# Designing an antibody against a GIY-YIG domain protein

This site poses a mixed chemical problem. Arginine and lysine side chains lie close to hydrophobic ones, so a binder has to accommodate both charged and oily surfaces. The target is a GIY-YIG domain-containing protein from Alphaproteobacteria, possibly a single domain of it, and the binder is an antibody Fv. All structures and binding outcomes here are computed, and none comes from a laboratory measurement.

Target sequence: MRQFYVYILAKHRHGALYIGVTNDLIRRVYEHREGLAPGFTKWQGIKQLVYYEQHATAATAIQREKTMKGWPRAWKIQTIEELNPTWTDLYEEICR

Starting design: VH: EVQLQESGTELVKPGASVKISCKASGYISSENLAHWVKQRPEQGLEWIGYILLDVGETKYNEKFKVKATLTADQSSSTAYMQLNSLTSEDSAVYFCKRQDLFDSAIEYWGQGTTLTVSS VL: DIELTQSPSSLSASLGGKVTITCKASQDVSGNIGWYQHKPGKGPRLLIHYATNLLPGIPSRFRGSGSGRDYSFSISNLEGGDIATYYCLQDYDGSTFGGGTKLEIK

Modelled complex:
Amino acid sequence: MRQFYVYILAKHRHGALYIGVTNDLIRRVYEHREGLAPGFTKWQGIKQLVYYEQHATAATAIQREKTMKGWPRAWKIQTIEELNPTWTDLYEEICR
Amino acid sequence: EVQLQESGTELVKPGASVKISCKASGYISSENLAHWVKQRPEQGLEWIGYILLDVGETKYNEKFKVKATLTADQSSSTAYMQLNSLTSEDSAVYFCKRQDLFDSAIEYWGQGTTLTVSS
Amino acid sequence: DIELTQSPSSLSASLGGKVTITCKASQDVSGNIGWYQHKPGKGPRLLIHYATNLLPGIPSRFRGSGSGRDYSFSISNLEGGDIATYYCLQDYDGSTFGGGTKLEIK
Repeated sequence: MRQFYVYILAKHRHGALYIGVTNDLIRRVYEHREGLAPGFTKWQGIKQLVYYEQHATAATAIQREKTMKGWPRAWKIQTIEELNPTWTDLYEEICR
Repeated sequence: EVQLQESGTELVKPGASVKISCKASGYISSENLAHWVKQRPEQGLEWIGYILLDVGETKYNEKFKVKATLTADQSSSTAYMQLNSLTSEDSAVYFCKRQDLFDSAIEYWGQGTTLTVSS
Repeated sequence: DIELTQSPSSLSASLGGKVTITCKASQDVSGNIGWYQHKPGKGPRLLIHYATNLLPGIPSRFRGSGSGRDYSFSISNLEGGDIATYYCLQDYDGSTFGGGTKLEIK
């Protein structure tokens, strides 16, 4: 059974945010951190994994990501801080 | 540079089935969606559904969920759409769109497959 | 399924003019609206994604705006090359195209 993830990257605490979806969280975040992913995160240096959540299907993850992208910035920050109040970079935790 | 190769023009009889294909060449993310879109003159564009190539998960427009079956072969980067029980209403141009799962602005379109259903 | 009501169904305008097309969704789509240009004999071309973001290479005379259920698309300084049919598309839940707007330049 494949798992899907909706995740949030940040430049720093309360900095620029990026919301994405993937079925391989470790690889996708690695790509962002190494500047291998084209687009906004590369240009802005947005690299720190500050939030993620799991979904059983691609359809629910895609819809969730699209909902979250439409949120006011304050709601995105609240979501991060409910699970990660210190904005700790979670990348090493998911990699071991 | 990504290029999409769709099946060529198809001429089929009413009641038959047809399977059309959409193969990507060049660099495309392993996490990509293949969407299918129907275009008839004067009726505009209709979204049929998508398949996520690497896991085979599908989502359909309710109008097409009986008419169309989406499949994929990730190893050849090819998406397929089978259309069943063909009628003249199915005569159309069918476009394939390949869309990155990560960045939905990254998309590529095929040139279309013309399907003609005639007796 | 989410319905999109696109207005108007056709437009006629002069070279150098401006047109505006509207798209109303049957529910909140959270900015998940794209705008496409479709010319005969060619595949659709994405101009604007996520309601307001121009794709690379699209001139700034194309603009998108809106939120929630209500979205607008405009073309300023119309050129002959803008003759096409334009579609909004929601991709919040599956996808749905609007009915399209045929643009003619008089």

Numbering runs sequentially along each chain. Antibody residues are marked VH or VL, and unmarked residues belong to the target. Each candidate makes one replacement in the baseline, the best design so far, and is compared with it.

## The helical face

Problem: VL Tyr92 lies against Gln63, Lys66 and Thr67 and hydrogen-bonds to Thr67. Gain, loss or no change from VL Y92F?

Solution: No appreciable change is predicted, and the baseline stays. Phenylalanine gives up the hydrogen bond but keeps the packing, which suggests that the ring matters more than its hydroxyl.

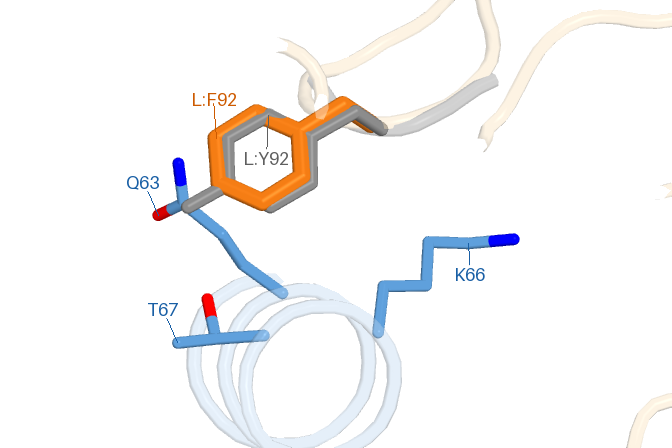
VL Y92F beside Gln63, Lys66 and Thr67, with the old side chain gray, the new one orange and target residues blue, as in every close-up. In every panel, a dashed line is a polar contact in that particular model; a bond that most other predictions lack is treated as absent in the text.

Problem: VH Leu33 only grazes Ile62. Predict the effect of VH L33Y on complex formation.

Solution: Complex formation is predicted to be strongly disfavoured, and the candidate is dropped. It has no reliable modelled pose, so its contacts cannot be read. There may be too little room for a rigid ring.

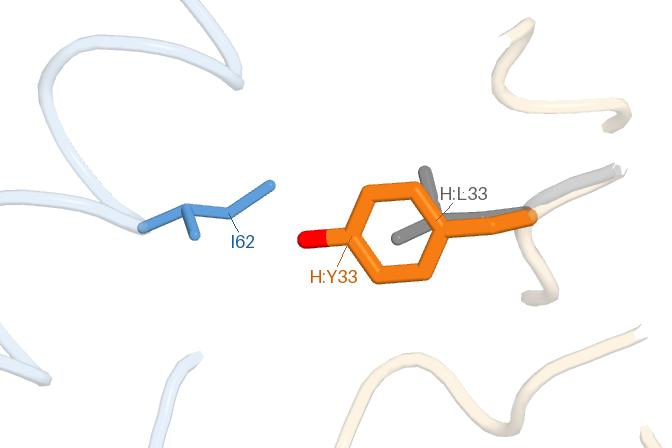
VH L33Y near Ile62, with the variant laid onto the earlier design's pose.

## The strand face and its neighbours

Problem: VH Leu52, in CDR-H2, rests on Phe4. Estimate whether VH L52W improves, impairs or maintains binding.

Solution: It likely improves binding and becomes the baseline. Tryptophan keeps Phe4 and also reaches Thr22, Asn23, Ala58 and Ile62. Nearby, VH Leu33 settles on Ile62 and VH Asp54 forms a salt bridge with Arg27, although VH Glu57 loses contact with Thr57 and the Ala59 backbone. The broad indole ring probably fills space between strands and helix that leucine leaves open.

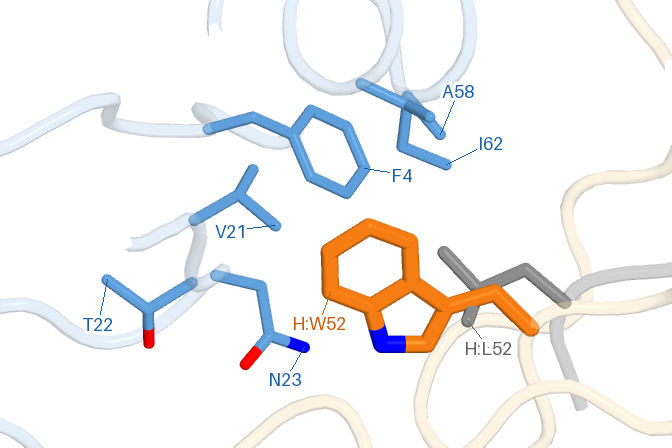
VH L52W among Phe4, Val21, Thr22, Asn23, Ala58 and Ile62.

Problem: VH Val55 packs against Arg2, Phe4 and Asn23. Characterise the binding outcome of VH V55E.

Solution: Impaired binding is predicted, so valine stays. Glutamate adds a salt bridge with Arg2 and a hydrogen bond to Asn23, but VH Asp54 loses its bridge to Arg27 and VH Glu57 leaves Phe4. A longer, charged side chain may disturb its acidic neighbours, costing more than the new bonds repay.

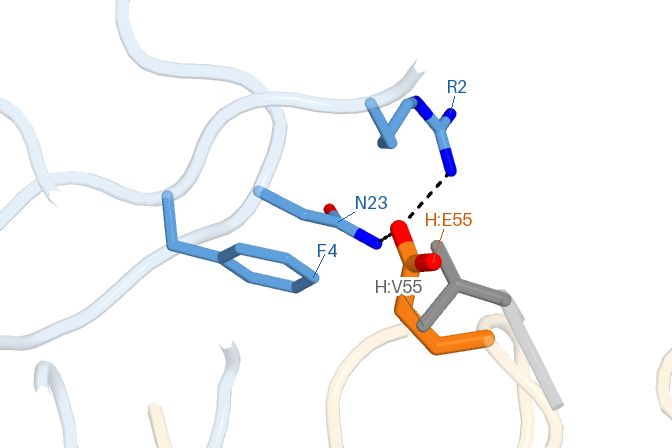
VH V55E beside Arg2, Phe4 and Asn23.

Problem: VH Trp52 covers Phe4, Thr22, Asn23, Ala58 and Ile62. Before VH W52E goes on an order sheet, should we expect it to hurt binding?

Solution: Yes, predicted binding suffers badly, and tryptophan stays. No dependable pose emerges. A plausible reason is that glutamate removes the broad packing surface and puts a charge against a largely nonpolar patch.

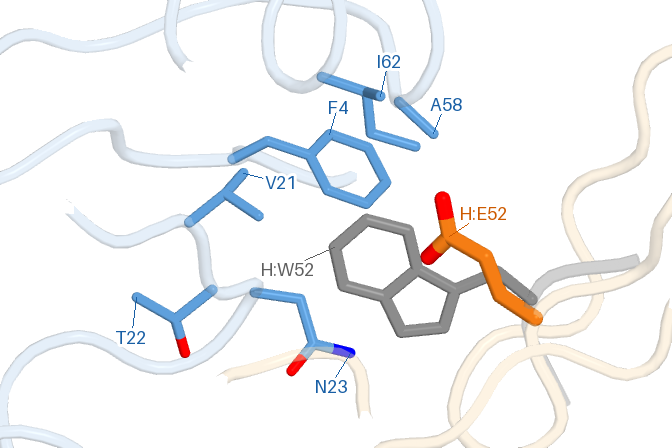
VH W52E laid onto the earlier design's pose, among Phe4, Val21, Thr22, Asn23, Ala58 and Ile62.

Problem: VH Leu101, in CDR-H3, lightly brushes Val21 and Arg28. Is VH L101K worth pursuing for binding?

Solution: No, it is predicted to bind far worse and is set aside. Lysine packs against Val21 and VH Asp100 gains a salt bridge with Arg28. However, VH Leu33 loses Ile62, and VH Glu57 loses Phe4 and the Ala58 backbone. A positive charge beside hydrophobic Val21, on an already basic site, may unsettle the wider fit.

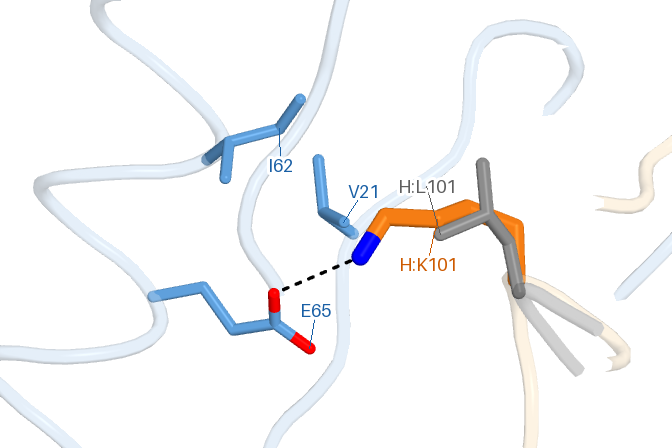
VH L101K near Val21, Ile62 and Glu65.

Problem: VH Trp52 spans the patch from Phe4 to Ile62. Gain, loss or no change from VH W52I?

Solution: A large loss is predicted, with no trustworthy pose, and the baseline stands. Hydrophobicity alone seems insufficient. Isoleucine lacks the reach of tryptophan, and since the equally sized leucine does give a pose, branching next to the backbone may also fit poorly.

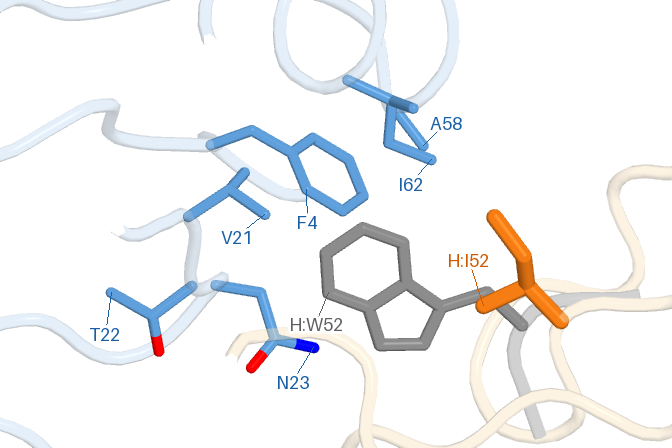
VH W52I among Phe4, Val21, Thr22, Asn23, Ala58 and Ile62.

Problem: VH Asp103 makes only glancing contact with Tyr18, Gly39 and Phe40. Predict the effect of VH D103T on complex formation.

Solution: Complex formation is predicted to be essentially unaffected, so aspartate stays. Threonine just skims Pro38, and elsewhere VH Ser29 gains a hydrogen bond to Arg28. Neither side chain engages the target firmly, which probably explains the tolerance.

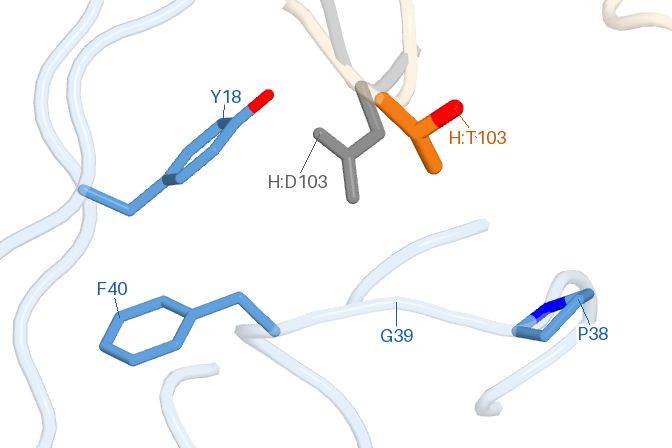
VH D103T near Tyr18, Pro38, Gly39 and Phe40.

Problem: VH Val55 sits against Arg2, Phe4 and Asn23. Estimate whether VH V55A improves, impairs or maintains binding.

Solution: It likely improves binding, and the baseline now carries it alongside VH Trp52. Alanine keeps Arg2 and Phe4 while letting go of Asn23, and VH Trp52 gains packing on Val21. Taken with the glutamate result, this suggests that a small side chain lets the loop seat better.

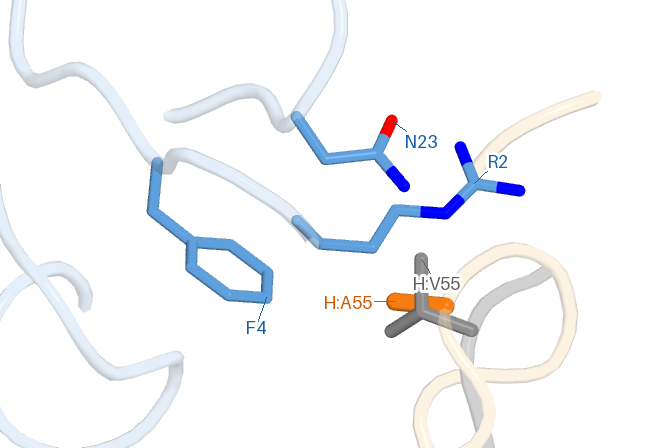
VH V55A beside Arg2, Phe4 and Asn23.

## The surrounding loops and charges

Problem: VH Ser104 has only a faint contact with Lys69. Characterise the binding outcome of VH S104R.

Solution: Impaired binding is predicted, and serine is kept. Arginine forms a salt bridge with Glu65 but also comes close to Lys66. Repulsion between the positive charges may outweigh the new pairing.

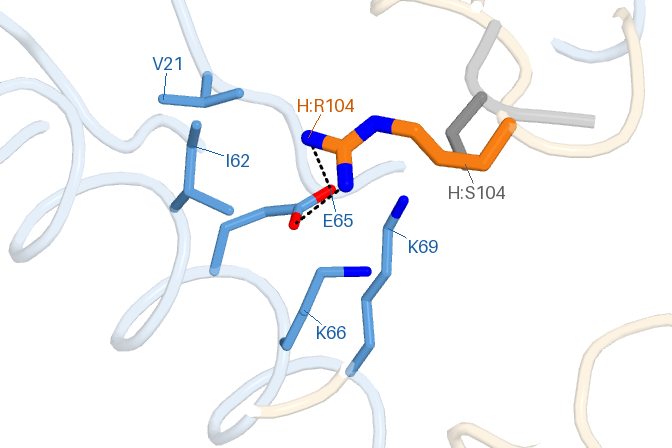
VH S104R near Val21, Ile62, Glu65, Lys66 and Lys69.

Problem: VH Asp54 forms salt bridges with Arg2 and Arg27, a hydrogen bond to Asn23 and, through its backbone, another to Arg2. If we order VH D54Y, should we expect binding to suffer?

Solution: Yes, the predicted loss is large, so the baseline is unchanged. Tyrosine packs against Asn23 and Arg27 and hydrogen-bonds to Asp24 and Arg27, but the salt bridges vanish and VH Ala55 comes off Arg2 and Phe4. Neutral bulk appears to be a poor substitute for a negative charge among these arginines.

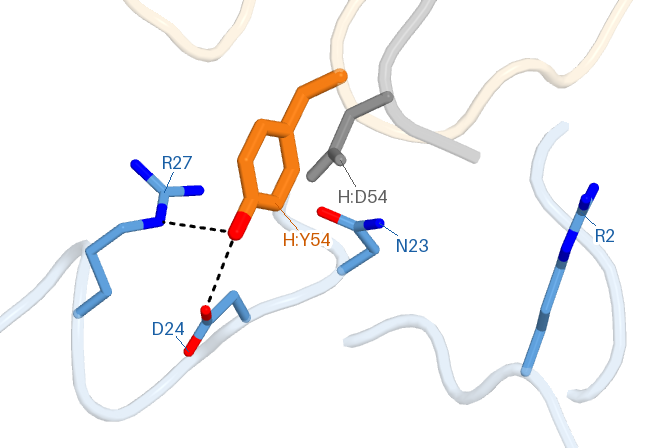
VH D54Y beside Arg2, Asn23, Asp24 and Arg27.

Problem: VH Tyr27, in CDR-H1, just reaches Leu36 and Ala37. Is VH Y27W worth pursuing for binding?

Solution: No, it is expected to bind worse and is not kept. Tryptophan makes no lasting contact with the target. So little contact is lost that the interface does not explain this result.

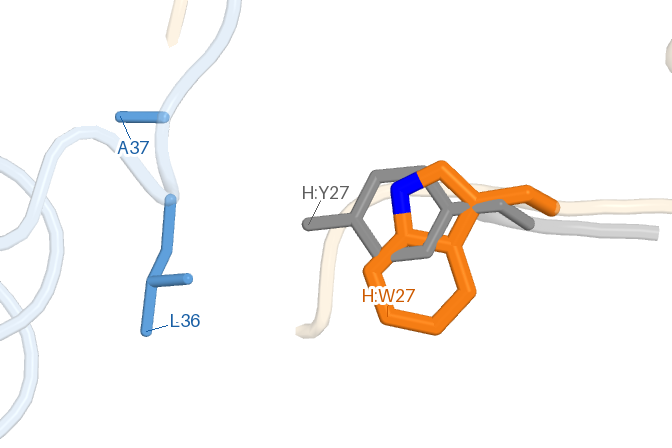
VH Y27W near Leu36 and Ala37.

Problem: VH Glu57 packs against Phe4 and Ala58 and hydrogen-bonds to the Ala58 backbone. Gain, loss or no change from VH E57L?

Solution: A large loss is predicted, and glutamate stays. Leucine touches Ala58 and Ala59 but loses Phe4 and the hydrogen bond. Some contacts appear elsewhere, while VH Leu33 and VH Tyr50 both leave Ile62. The carboxylate probably anchors the loop by accepting a backbone hydrogen bond near the start of the helix, which leucine cannot do.

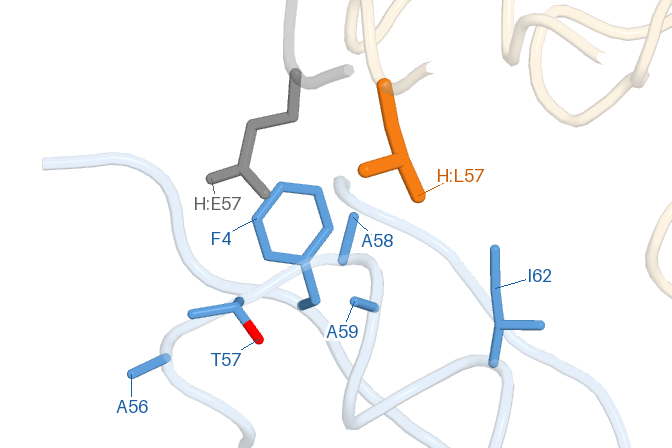
VH E57L near Phe4, Ala56, Thr57, Ala58, Ala59 and Ile62.

Problem: VH Asp54 pairs with Arg2 and Arg27 and hydrogen-bonds to Asn23. Predict the effect of VH D54E on complex formation.

Solution: Complex formation is predicted to be favoured, and this candidate becomes the baseline. Glutamate keeps the bonds to Asn23 and Arg27 but releases Arg2. Further off, VH Phe102 gains packing on Tyr18 and Pro38, while VL Tyr50 loses its hydrogen bond to the Gly70 backbone. Unlike tyrosine, glutamate preserves the charge, and its extra length may ease the fit.

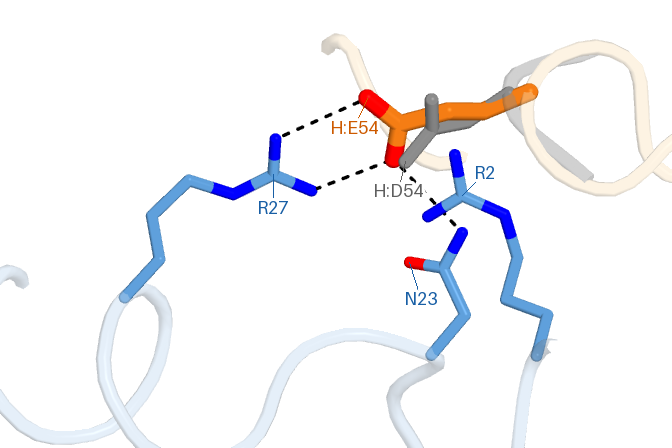
VH D54E beside Arg2, Asn23 and Arg27.

Problem: VH Glu57 lies against Phe4 and Ala58, bonded to the latter's backbone. Estimate whether VH E57F improves, impairs or maintains binding.

Solution: It likely impairs binding severely and is discarded. Phenylalanine packs against Ala58, Ala59 and Ile62 but, like leucine, loses Phe4 and the hydrogen bond. Despite some new contacts elsewhere, VH Leu33 leaves Ile62 and VH Glu31 leaves Asn23. Extra hydrophobic surface apparently cannot replace the polar anchor.

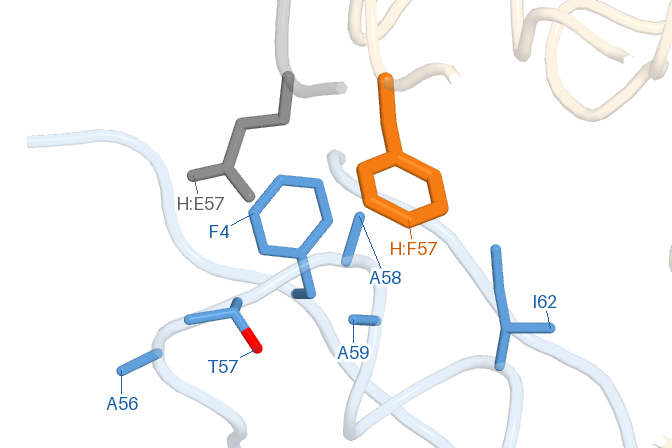
VH E57F near Phe4, Ala56, Thr57, Ala58, Ala59 and Ile62.

Problem: VH Gln99 has no persistent contact with the target. Characterise the binding outcome of VH Q99E.

Solution: Impaired binding is predicted, so glutamine stays. Glutamate forms a salt bridge with Lys66, and some packing appears elsewhere, but VH Glu31 and VH Glu54 lose their hydrogen bonds to Asn23. Lys66 already pairs with VL Asp91 in the baseline, so another acid may add little while shifting the pose.

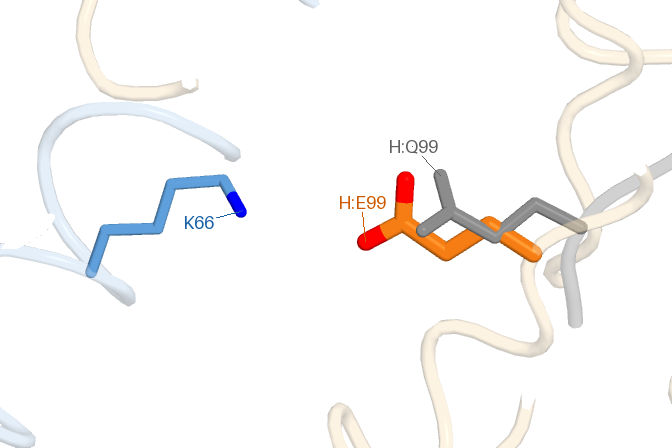
VH Q99E beside Lys66.

## The whole interface

The best design carries VH L52W, V55A and D54E, all in CDR-H2. It is predicted to bind far better than the starting design, and its interface is modelled with confidence.

Final design: VH: EVQLQESGTELVKPGASVKISCKASGYISSENLAHWVKQRPEQGLEWIGYIWLEAGETKYNEKFKVKATLTADQSSSTAYMQLNSLTSEDSAVYFCKRQDLFDSAIEYWGQGTTLTVSS VL: DIELTQSPSSLSASLGGKVTITCKASQDVSGNIGWYQHKPGKGPRLLIHYATNLLPGIPSRFRGSGSGRDYSFSISNLEGGDIATYYCLQDYDGSTFGGGTKLEIK

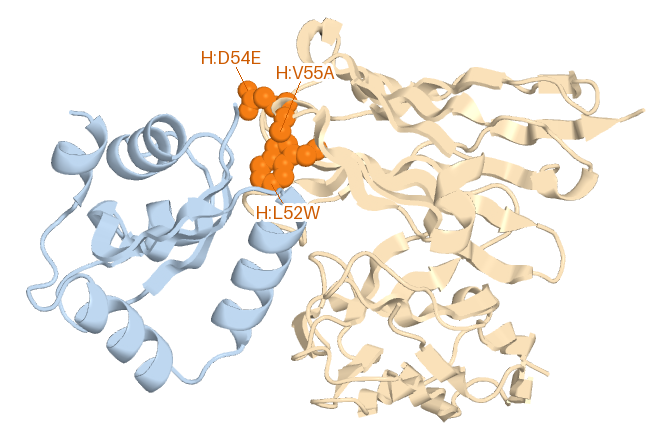
The final complex, with the target pale blue, the binder pale orange and side chains that differ from the start as orange spheres.

## What this target wants

The predictions favour a broad aromatic at the centre. VH Trp52 covers Phe4, Val21, Thr22, Asn23, Ala58 and Ile62, while VH Leu33 and VH Tyr50 also meet Ile62. Beside it, they favour a small alanine at VH 55, glutamate at VH 54 for Asn23 and Arg27, and glutamate at VH 57 for the Ala58 backbone. On the helical face, either tyrosine or phenylalanine serves at VL 92.

Other contacts are modelled but untested by replacement. VH Glu31 pairs with Arg27 and Arg28, VH Phe102 lies against Tyr18, His32, Ala37 and Pro38, and VL Asn32 and VL Asp91 engage Lys66.

The predictions argue against glutamate or isoleucine at VH 52, hydrophobic replacements at VH 57, larger rings at VH 27, 33 or 54, and positive charges at VH 101 or 104. They also caution against chasing salt bridges: the new ones at VH 55, 99 and 104 each come with weaker predicted binding, so a new bond has to be weighed against what it disturbs.